The target is a DNA-binding response regulator of the NarL/FixJ family from Nocardioides, and the sequence used may be a single domain of it. The site is a largely helical surface, with nonpolar side chains bordered by charged ones.

Target sequence: MATATIPAQPIQLTRTPEPATVPGRREVKLTPREADVLTLLAMGRSNAEIAEELFVSICTVKSHVRRLLTKMNRRDRLQLVVTAYTSGFMGERAVAPRPQHACHCAA

Starting design, a 74-residue minibinder: NKNKKKYKKYIRYIEELYEKIKDPRLRRIFGRLLEVLRRIIEDNDDDEDDEIIIETLEEVLKYIKKLIKKKKKK

Predicted structure:
Amino acid sequence: MATATIPAQPIQLTRTPEPATVPGRREVKLTPREADVLTLLAMGRSNAEIAEELFVSICTVKSHVRRLLTKMNRRDRLQLVVTAYTSGFMGERAVAPRPQHACHCAA
Amino acid sequence: NKNKKKYKKYIRYIEELYEKIKDPRLRRIFGRLLEVLRRIIEDNDDDEDDEIIIETLEEVLKYIKKLIKKKKKK
């Protein structure tokens, strides 16, 4: 559970300084921020929710999404989400307890 | 809206396959994926061409079929 590159970062939304790798076809390397964004996307967060969670602007979130699209060779947000699940990136992350009710304005 | 009808048909098929998944862990994972897929398609935040979205839904179908086959080992 403690392996950030594997699944140990149980969708805590706290940034880890560890480089994140998307397992699968081509060892895609994500920055910690990109991994955070991808995780939140796959959890169903909107860009606004992601911006709040990460304390950045919505424009910054969109920039991260575009970088993810390039790195993962995907064309839209839907494909990113699917790839997060099919590559195994979300495997253990998706099963971790999730504070869906965690208040974004408080956190 | 015509794009949304195509997507809903694929979503429905994916849901049918999802119901065949008995592993609680996998059901949780794909339940979340399905919820996210429906939300993205309804919101149109990154609405692209039909072909891209259809290709993505087909990837999901293929992946779920793989998961169902893995359950046969179990």

Every structure here, and every gain, loss or tie, is a computational estimate rather than a measurement.

Binder helices 2 and 3 face a nonpolar patch formed by target Leu78, Val81, Val82 and Tyr85, with target Arg74, Arg75, Asp76 and Arg77 alongside. Each step mutates the working design, the best so far, and is compared with it. Residues belong to the binder unless assigned to the target.

## Step 1: Positions 36 and 40

Given p.Val36Thr and p.Ile40Thr, the variant is expected to bind about as well as the working design, which stays unchanged. In helix 2, Val36 packs against target Met43, Gly44 and Val81. Threonine, similar in shape but bearing a hydroxyl, keeps the Val81 contact and hydrogen-bonds to the backbone of target Ala42. Thr40 rests on target Leu78, as isoleucine does. The new bond may simply offset lost nonpolar surface.

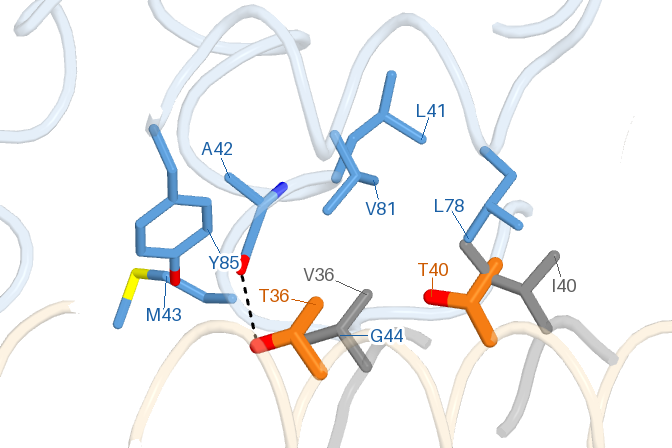
Mutations p.Val36Thr and p.Ile40Thr near target Ala42, Leu78 and Val81, with old side chains gray, new ones orange and target residues blue. Each close-up shows one of several predicted models, with close polar atoms joined by dashes; the discussion ignores those that don't recur across predictions.

## Step 2: Positions 28, 32, 48 and 52

With p.Arg28Ala, p.Arg32Ile, p.Glu48Gly and p.Ile52Phe, the complex is predicted to weaken. Originally, both helix 2 arginines graze the target, loop residue Glu48 meets target Asp76, and Ile52 in helix 3 lies against target Arg75 and Gln79. The variant cannot be placed reliably, so no single mutation can be blamed.

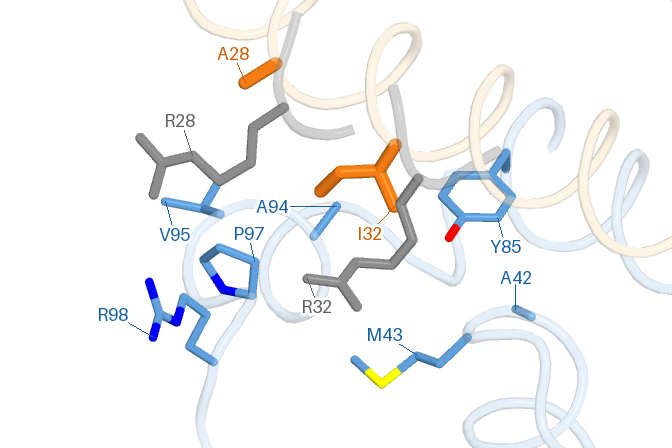
Mutations p.Arg32Ile and p.Arg28Ala near target Tyr85, Ala94 and Val95.

## Step 3: Positions 33 and 59

Modeling suggests that, upon p.Leu33Met and p.Glu59Ala, the binder retains its affinity, and the working design stands. Leu33 in helix 2 touches target Val82 and Tyr85, whereas methionine keeps only Tyr85. Alanine removes the salt bridge from Glu59 in helix 3 to target Arg74, but Glu55 forms one with target Arg75, perhaps compensating.

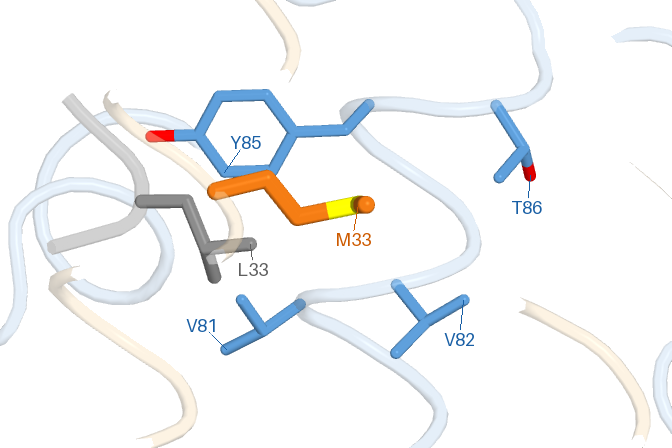
Mutation p.Leu33Met near target Val82 and Tyr85.

## Step 4: Positions 33 and 36

Given p.Leu33Ile and p.Val36Phe, the variant is expected to fall short of the working design. No trustworthy binding geometry emerges. Isoleucine branches closer to the backbone than leucine and may fit target Val82 and Tyr85 less well, while a phenyl ring may crowd valine's spot beside target Gly44.

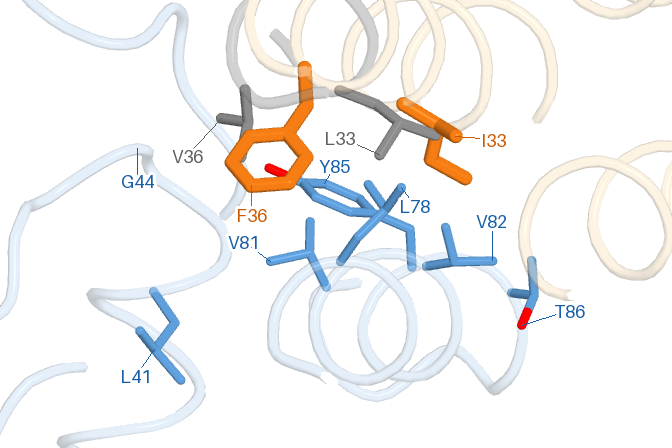
Mutations p.Val36Phe and p.Leu33Ile near target Gly44, Val81, Val82 and Tyr85.

## Step 5: Positions 33 and 40

Owing to p.Leu33Tyr and p.Ile40Trp, the modeled complex weakens. Large aromatics with polar atoms replace the aliphatic side chains that cover target Val82, Tyr85 and Leu78. Crowding or a buried hydroxyl could be responsible, but the binder's position is too uncertain to tell.

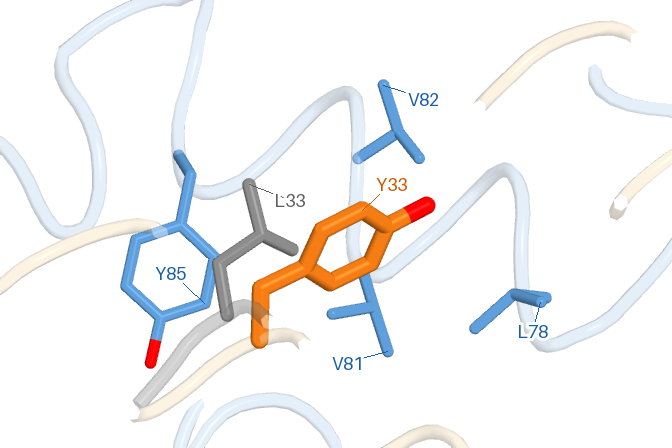
Mutation p.Leu33Tyr near target Val81, Val82 and Tyr85.

## Step 6: Positions 29, 55, 59 and 60

Upon p.Ile29Met, p.Glu55Asp, p.Glu59Asn and p.Val60Ile, predicted affinity holds about level, and nothing is adopted. The binder shifts. Ile29 in helix 2 touches target Tyr85, Gly91, Ala94 and Val95, while Met29 meets Tyr85 and Thr86. In helix 3, Asn59 loses the bridge to target Arg74, Asp55 gains one to target Arg75, and position 60 loosens its hold on target Val82. These exchanges appear to cancel.

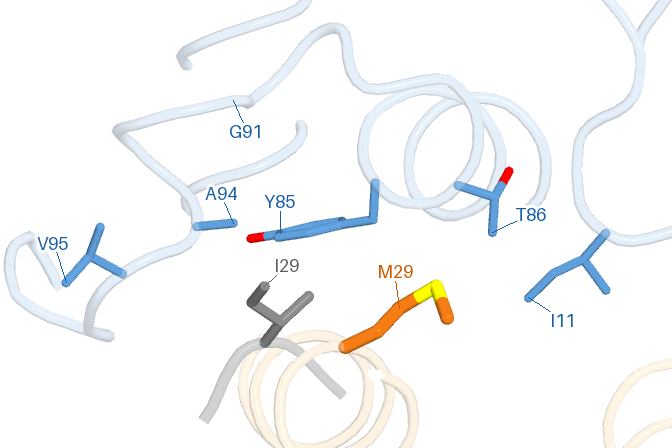
Mutation p.Ile29Met near target Tyr85, Thr86, Ala94 and Val95.

## Step 7: Positions 46 and 53

Given p.Asp46Arg and p.Ile53Leu, the variant is expected to roughly equal the working design, which remains in place. Loop position 46 has no lasting target contact with either charge. In helix 3, Ile53 packs against target Leu78, which leucine only brushes. As the binder shifts, Glu48 gains a hydrogen bond to the backbone of target Arg77, possibly balancing the loss.

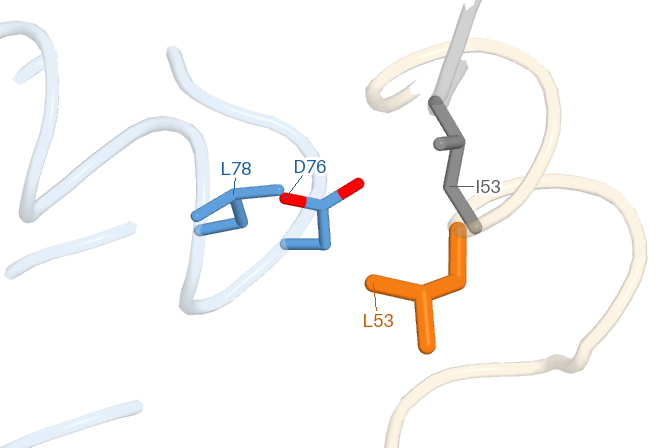
Mutation p.Ile53Leu near target Asp76 and Leu78.

## Step 8: Positions 29 and 52

Owing to p.Ile29Tyr and p.Ile52Arg, the complex is predicted to strengthen, and this variant becomes the working design. Tyr29 keeps isoleucine's contacts with target Tyr85, Gly91, Ala94 and Val95 and adds a hydrogen bond to the Tyr85 backbone. Arg52 gives up packing and puts a positive charge near target Arg75, normally unfavorable. Tyrosine is thus the likelier contributor, although the pair is not separated.

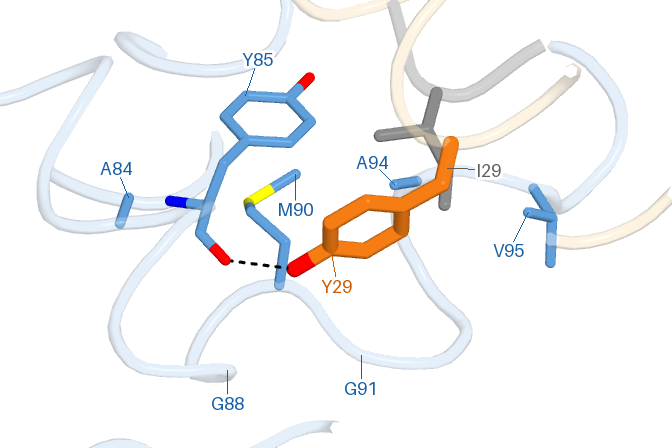
Mutation p.Ile29Tyr near target Tyr85, Gly91, Ala94 and Val95.

## Step 9: Positions 18 and 33

Modeling suggests that, upon p.Tyr18Leu and p.Leu33Phe, the binder gains affinity, so both are carried forward. Leu33 by now touches only target Tyr85, whereas phenylalanine also spans target Val81 and Val82, and Leu37 picks up Val81. The flat, nonpolar ring plausibly covers this patch more fully. Position 18 in helix 1 has no stable target contact before or after, though an indirect effect is possible.

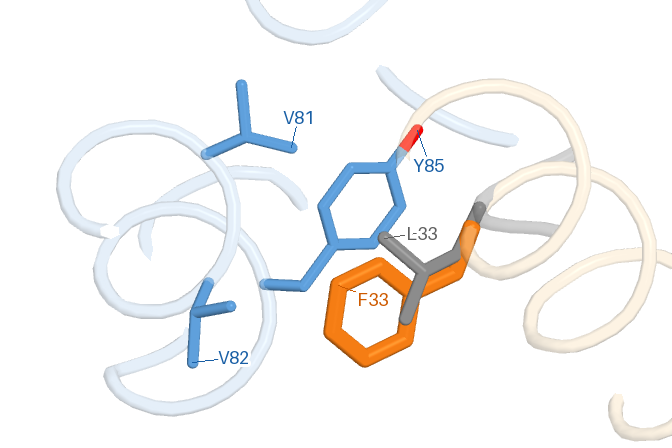
Mutation p.Leu33Phe near target Val81, Val82 and Tyr85.

## Step 10: Positions 29, 32, 33 and 56

Given p.Tyr29Met, p.Arg32Ile, p.Phe33Tyr and p.Thr56Met, the variant is expected to bind far more weakly than the working design. It has no dependable docked arrangement. Methionine cannot replace the Tyr29 hydrogen bond, Tyr33 brings a hydroxyl to a nonpolar patch, and Met56 is longer than the threonine nestled against target Leu78, Gln79 and Val82. Any of these, or losing Arg32, might contribute.

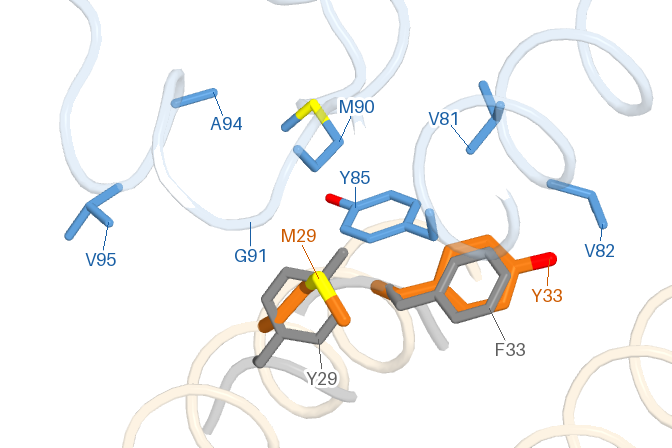
Mutations p.Tyr29Met and p.Phe33Tyr near target Val81, Val82, Tyr85 and Ala94.

## Step 11: Positions 33 and 63

With p.Phe33Trp and p.Tyr63Ile, the computed complex weakens. Tryptophan keeps target Val82 and Tyr85 but trades Val81 for Thr86, suggesting that the larger ring sits differently. Ile63 in helix 3 still touches target Thr86, though with less surface to offer than tyrosine. Either change could carry the cost.

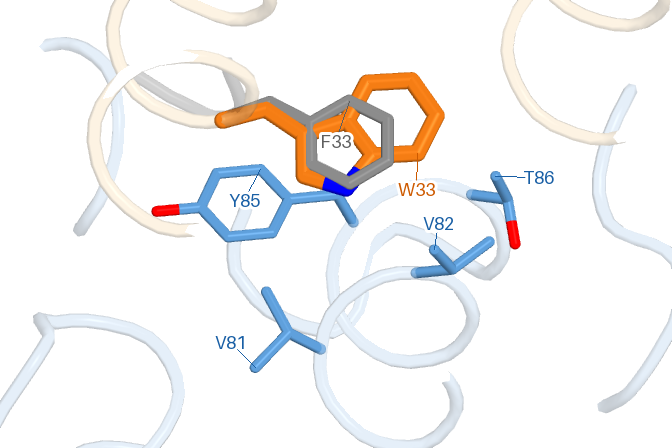
Mutation p.Phe33Trp near target Val81, Val82, Tyr85 and Thr86, with the old binder laid onto the new pose.

## Step 12: Positions 29 and 70

Modeling suggests that, upon p.Tyr29Asp and p.Lys70Leu, the binder loses much of its affinity. Short, charged aspartate keeps neither tyrosine's hydrogen bond nor its packing against target Tyr85, Ala94 and Val95. Position 70 in helix 3 has no persistent target contact in either form, which points to position 29 as the probable cause.

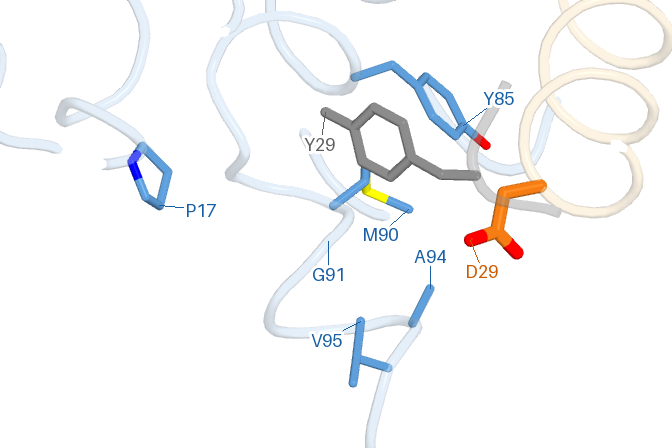
Mutation p.Tyr29Asp near target Tyr85, Ala94 and Val95.

## Step 13: Positions 36, 40, 47 and 48

Given p.Val36Thr, p.Ile40Thr, p.Asp47Gly and p.Glu48Leu, the variant is expected to surpass the working design, and it takes over that role. Thr36 again hydrogen-bonds to the backbone of target Ala42, while Thr40 keeps target Arg77 and Leu78 but loses Val81. In the loop, Leu48 packs against target Asp76 and Leu78, where glutamate has no settled contact by this stage. Position 47 remains uninvolved.

The same threonines are neutral in step 1, so the gain may come from the loop, with its added packing and reduced negative charge near target Asp76. However, the surrounding design has also changed since then.

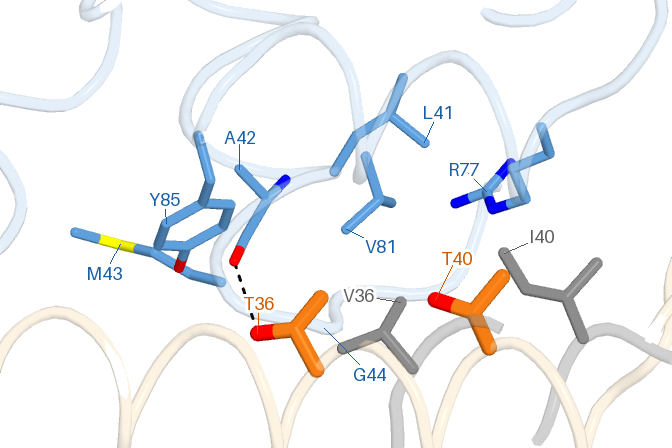
Mutations p.Val36Thr and p.Ile40Thr near target Ala42, Arg77 and Val81.

## Step 14: Positions 37 and 45

Owing to p.Leu37Phe and p.Asp45Trp, the complex is predicted to weaken greatly. Phe37 in helix 2 presses on target Leu78 and Val82, which leucine only skims, but Trp45 in the loop forfeits aspartate's salt bridge to target Arg77 and finds no replacement. The lost charge pair or crowding by the ring could explain why more packing does not help.

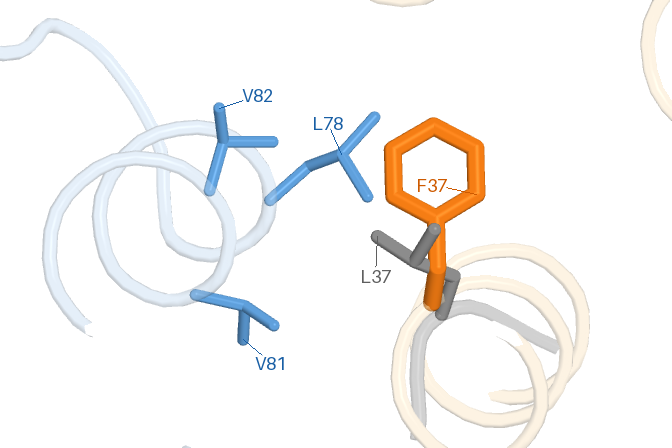
Mutation p.Leu37Phe near target Leu78, Val81 and Val82.

## Step 15: Positions 36 and 48

Upon p.Thr36Ile and p.Leu48Ala, the binder's modeled affinity falls. Ile36 touches target Ala42, Met43 and Gly44 but lacks the hydroxyl that bonds to the Ala42 backbone. Ala48 loses target Leu78 and scarcely reaches target Asp76. A new hydrogen bond from Arg39 to the backbone of target Gly44 apparently cannot cover these losses.

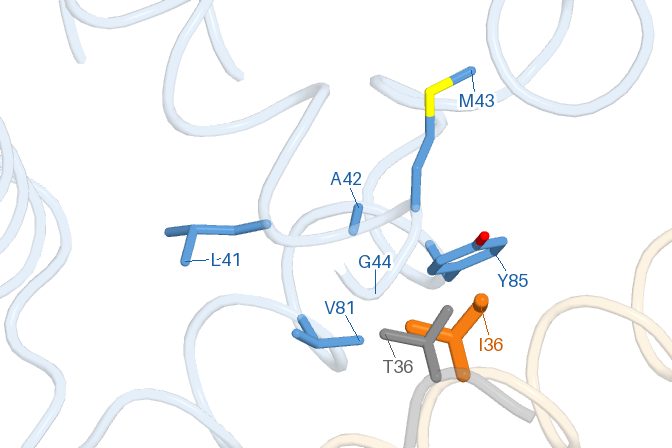
Mutation p.Thr36Ile near target Ala42, Met43 and Gly44.

## Step 16: Positions 66 and 71

Given p.Lys66Arg and p.Lys71Glu, the variant is expected to outperform the working design, and both are kept. Neither helix 3 position holds a target contact before or after. Arg32 is no longer close to the like-charged target Arg98, but the contacts offer no clear explanation. Glutamate might stabilize this lysine-rich helix end.

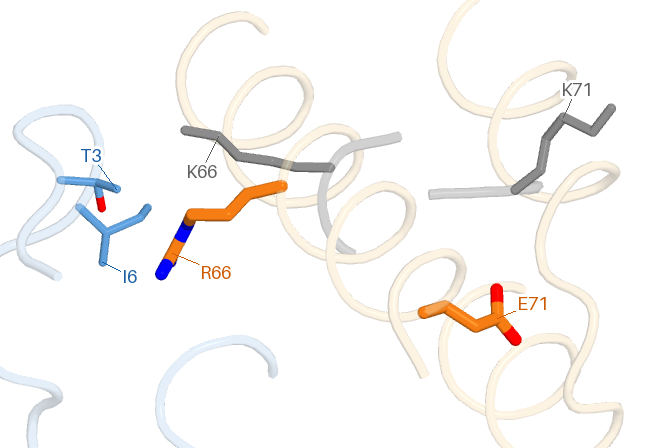
Mutations p.Lys66Arg and p.Lys71Glu, with target Thr3 and Ile6 drawn.

## What the target asks of a binder

The step 16 variant is the best overall, with a confidently modeled interface and predicted binding far stronger than the starting design's. It carries p.Tyr18Leu, p.Ile29Tyr, p.Leu33Phe, p.Val36Thr, p.Ile40Thr, p.Asp47Gly, p.Glu48Leu, p.Ile52Arg, p.Lys66Arg and p.Lys71Glu.

Final sequence: NKNKKKYKKYIRYIEELLEKIKDPRLRRYFGRFLETLRRTIEDNDDGLDDERIIETLEEVLKYIKRLIKKEKKK

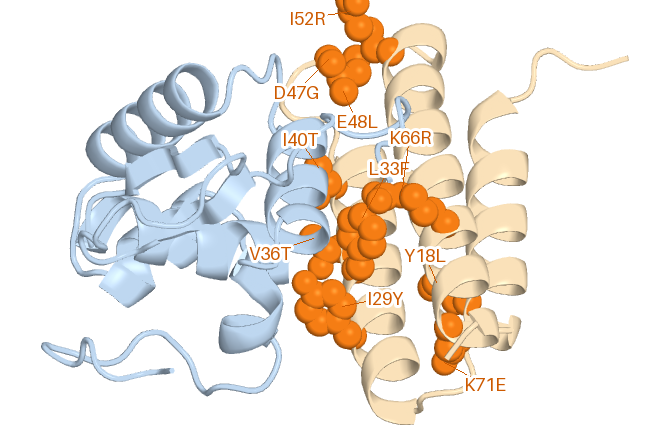
The final complex, with the target pale blue, the binder pale orange and side chains that differ from the start as orange spheres.

The predictions favor two aromatics on helix 2: tyrosine at 29, packing against target Tyr85 and bonding to its backbone, and phenylalanine at 33, covering target Val81, Val82 and Tyr85. Smaller side chains suit the rest of that face, with Thr36 bonding to the backbone of target Ala42, Leu37 on target Val81 and Thr40 on target Leu78. Leu48, Ile41 and Thr56 also surround Leu78, while Val60 and Tyr63 meet target Val82 and Thr86. Acidic partners suit the target's arginines, although the bridge from Glu59 to target Arg74 seems replaceable.

The predictions disfavor aspartate at 29, tyrosine or tryptophan at 33, large aromatics at 36, 37, 40 or 45, and alanine at 48. Each appears alongside other mutations, so these warnings are inferences. Overall, the favored binder covers the nonpolar patch with closely fitting side chains and hydrogen-bonds to the target backbone around it.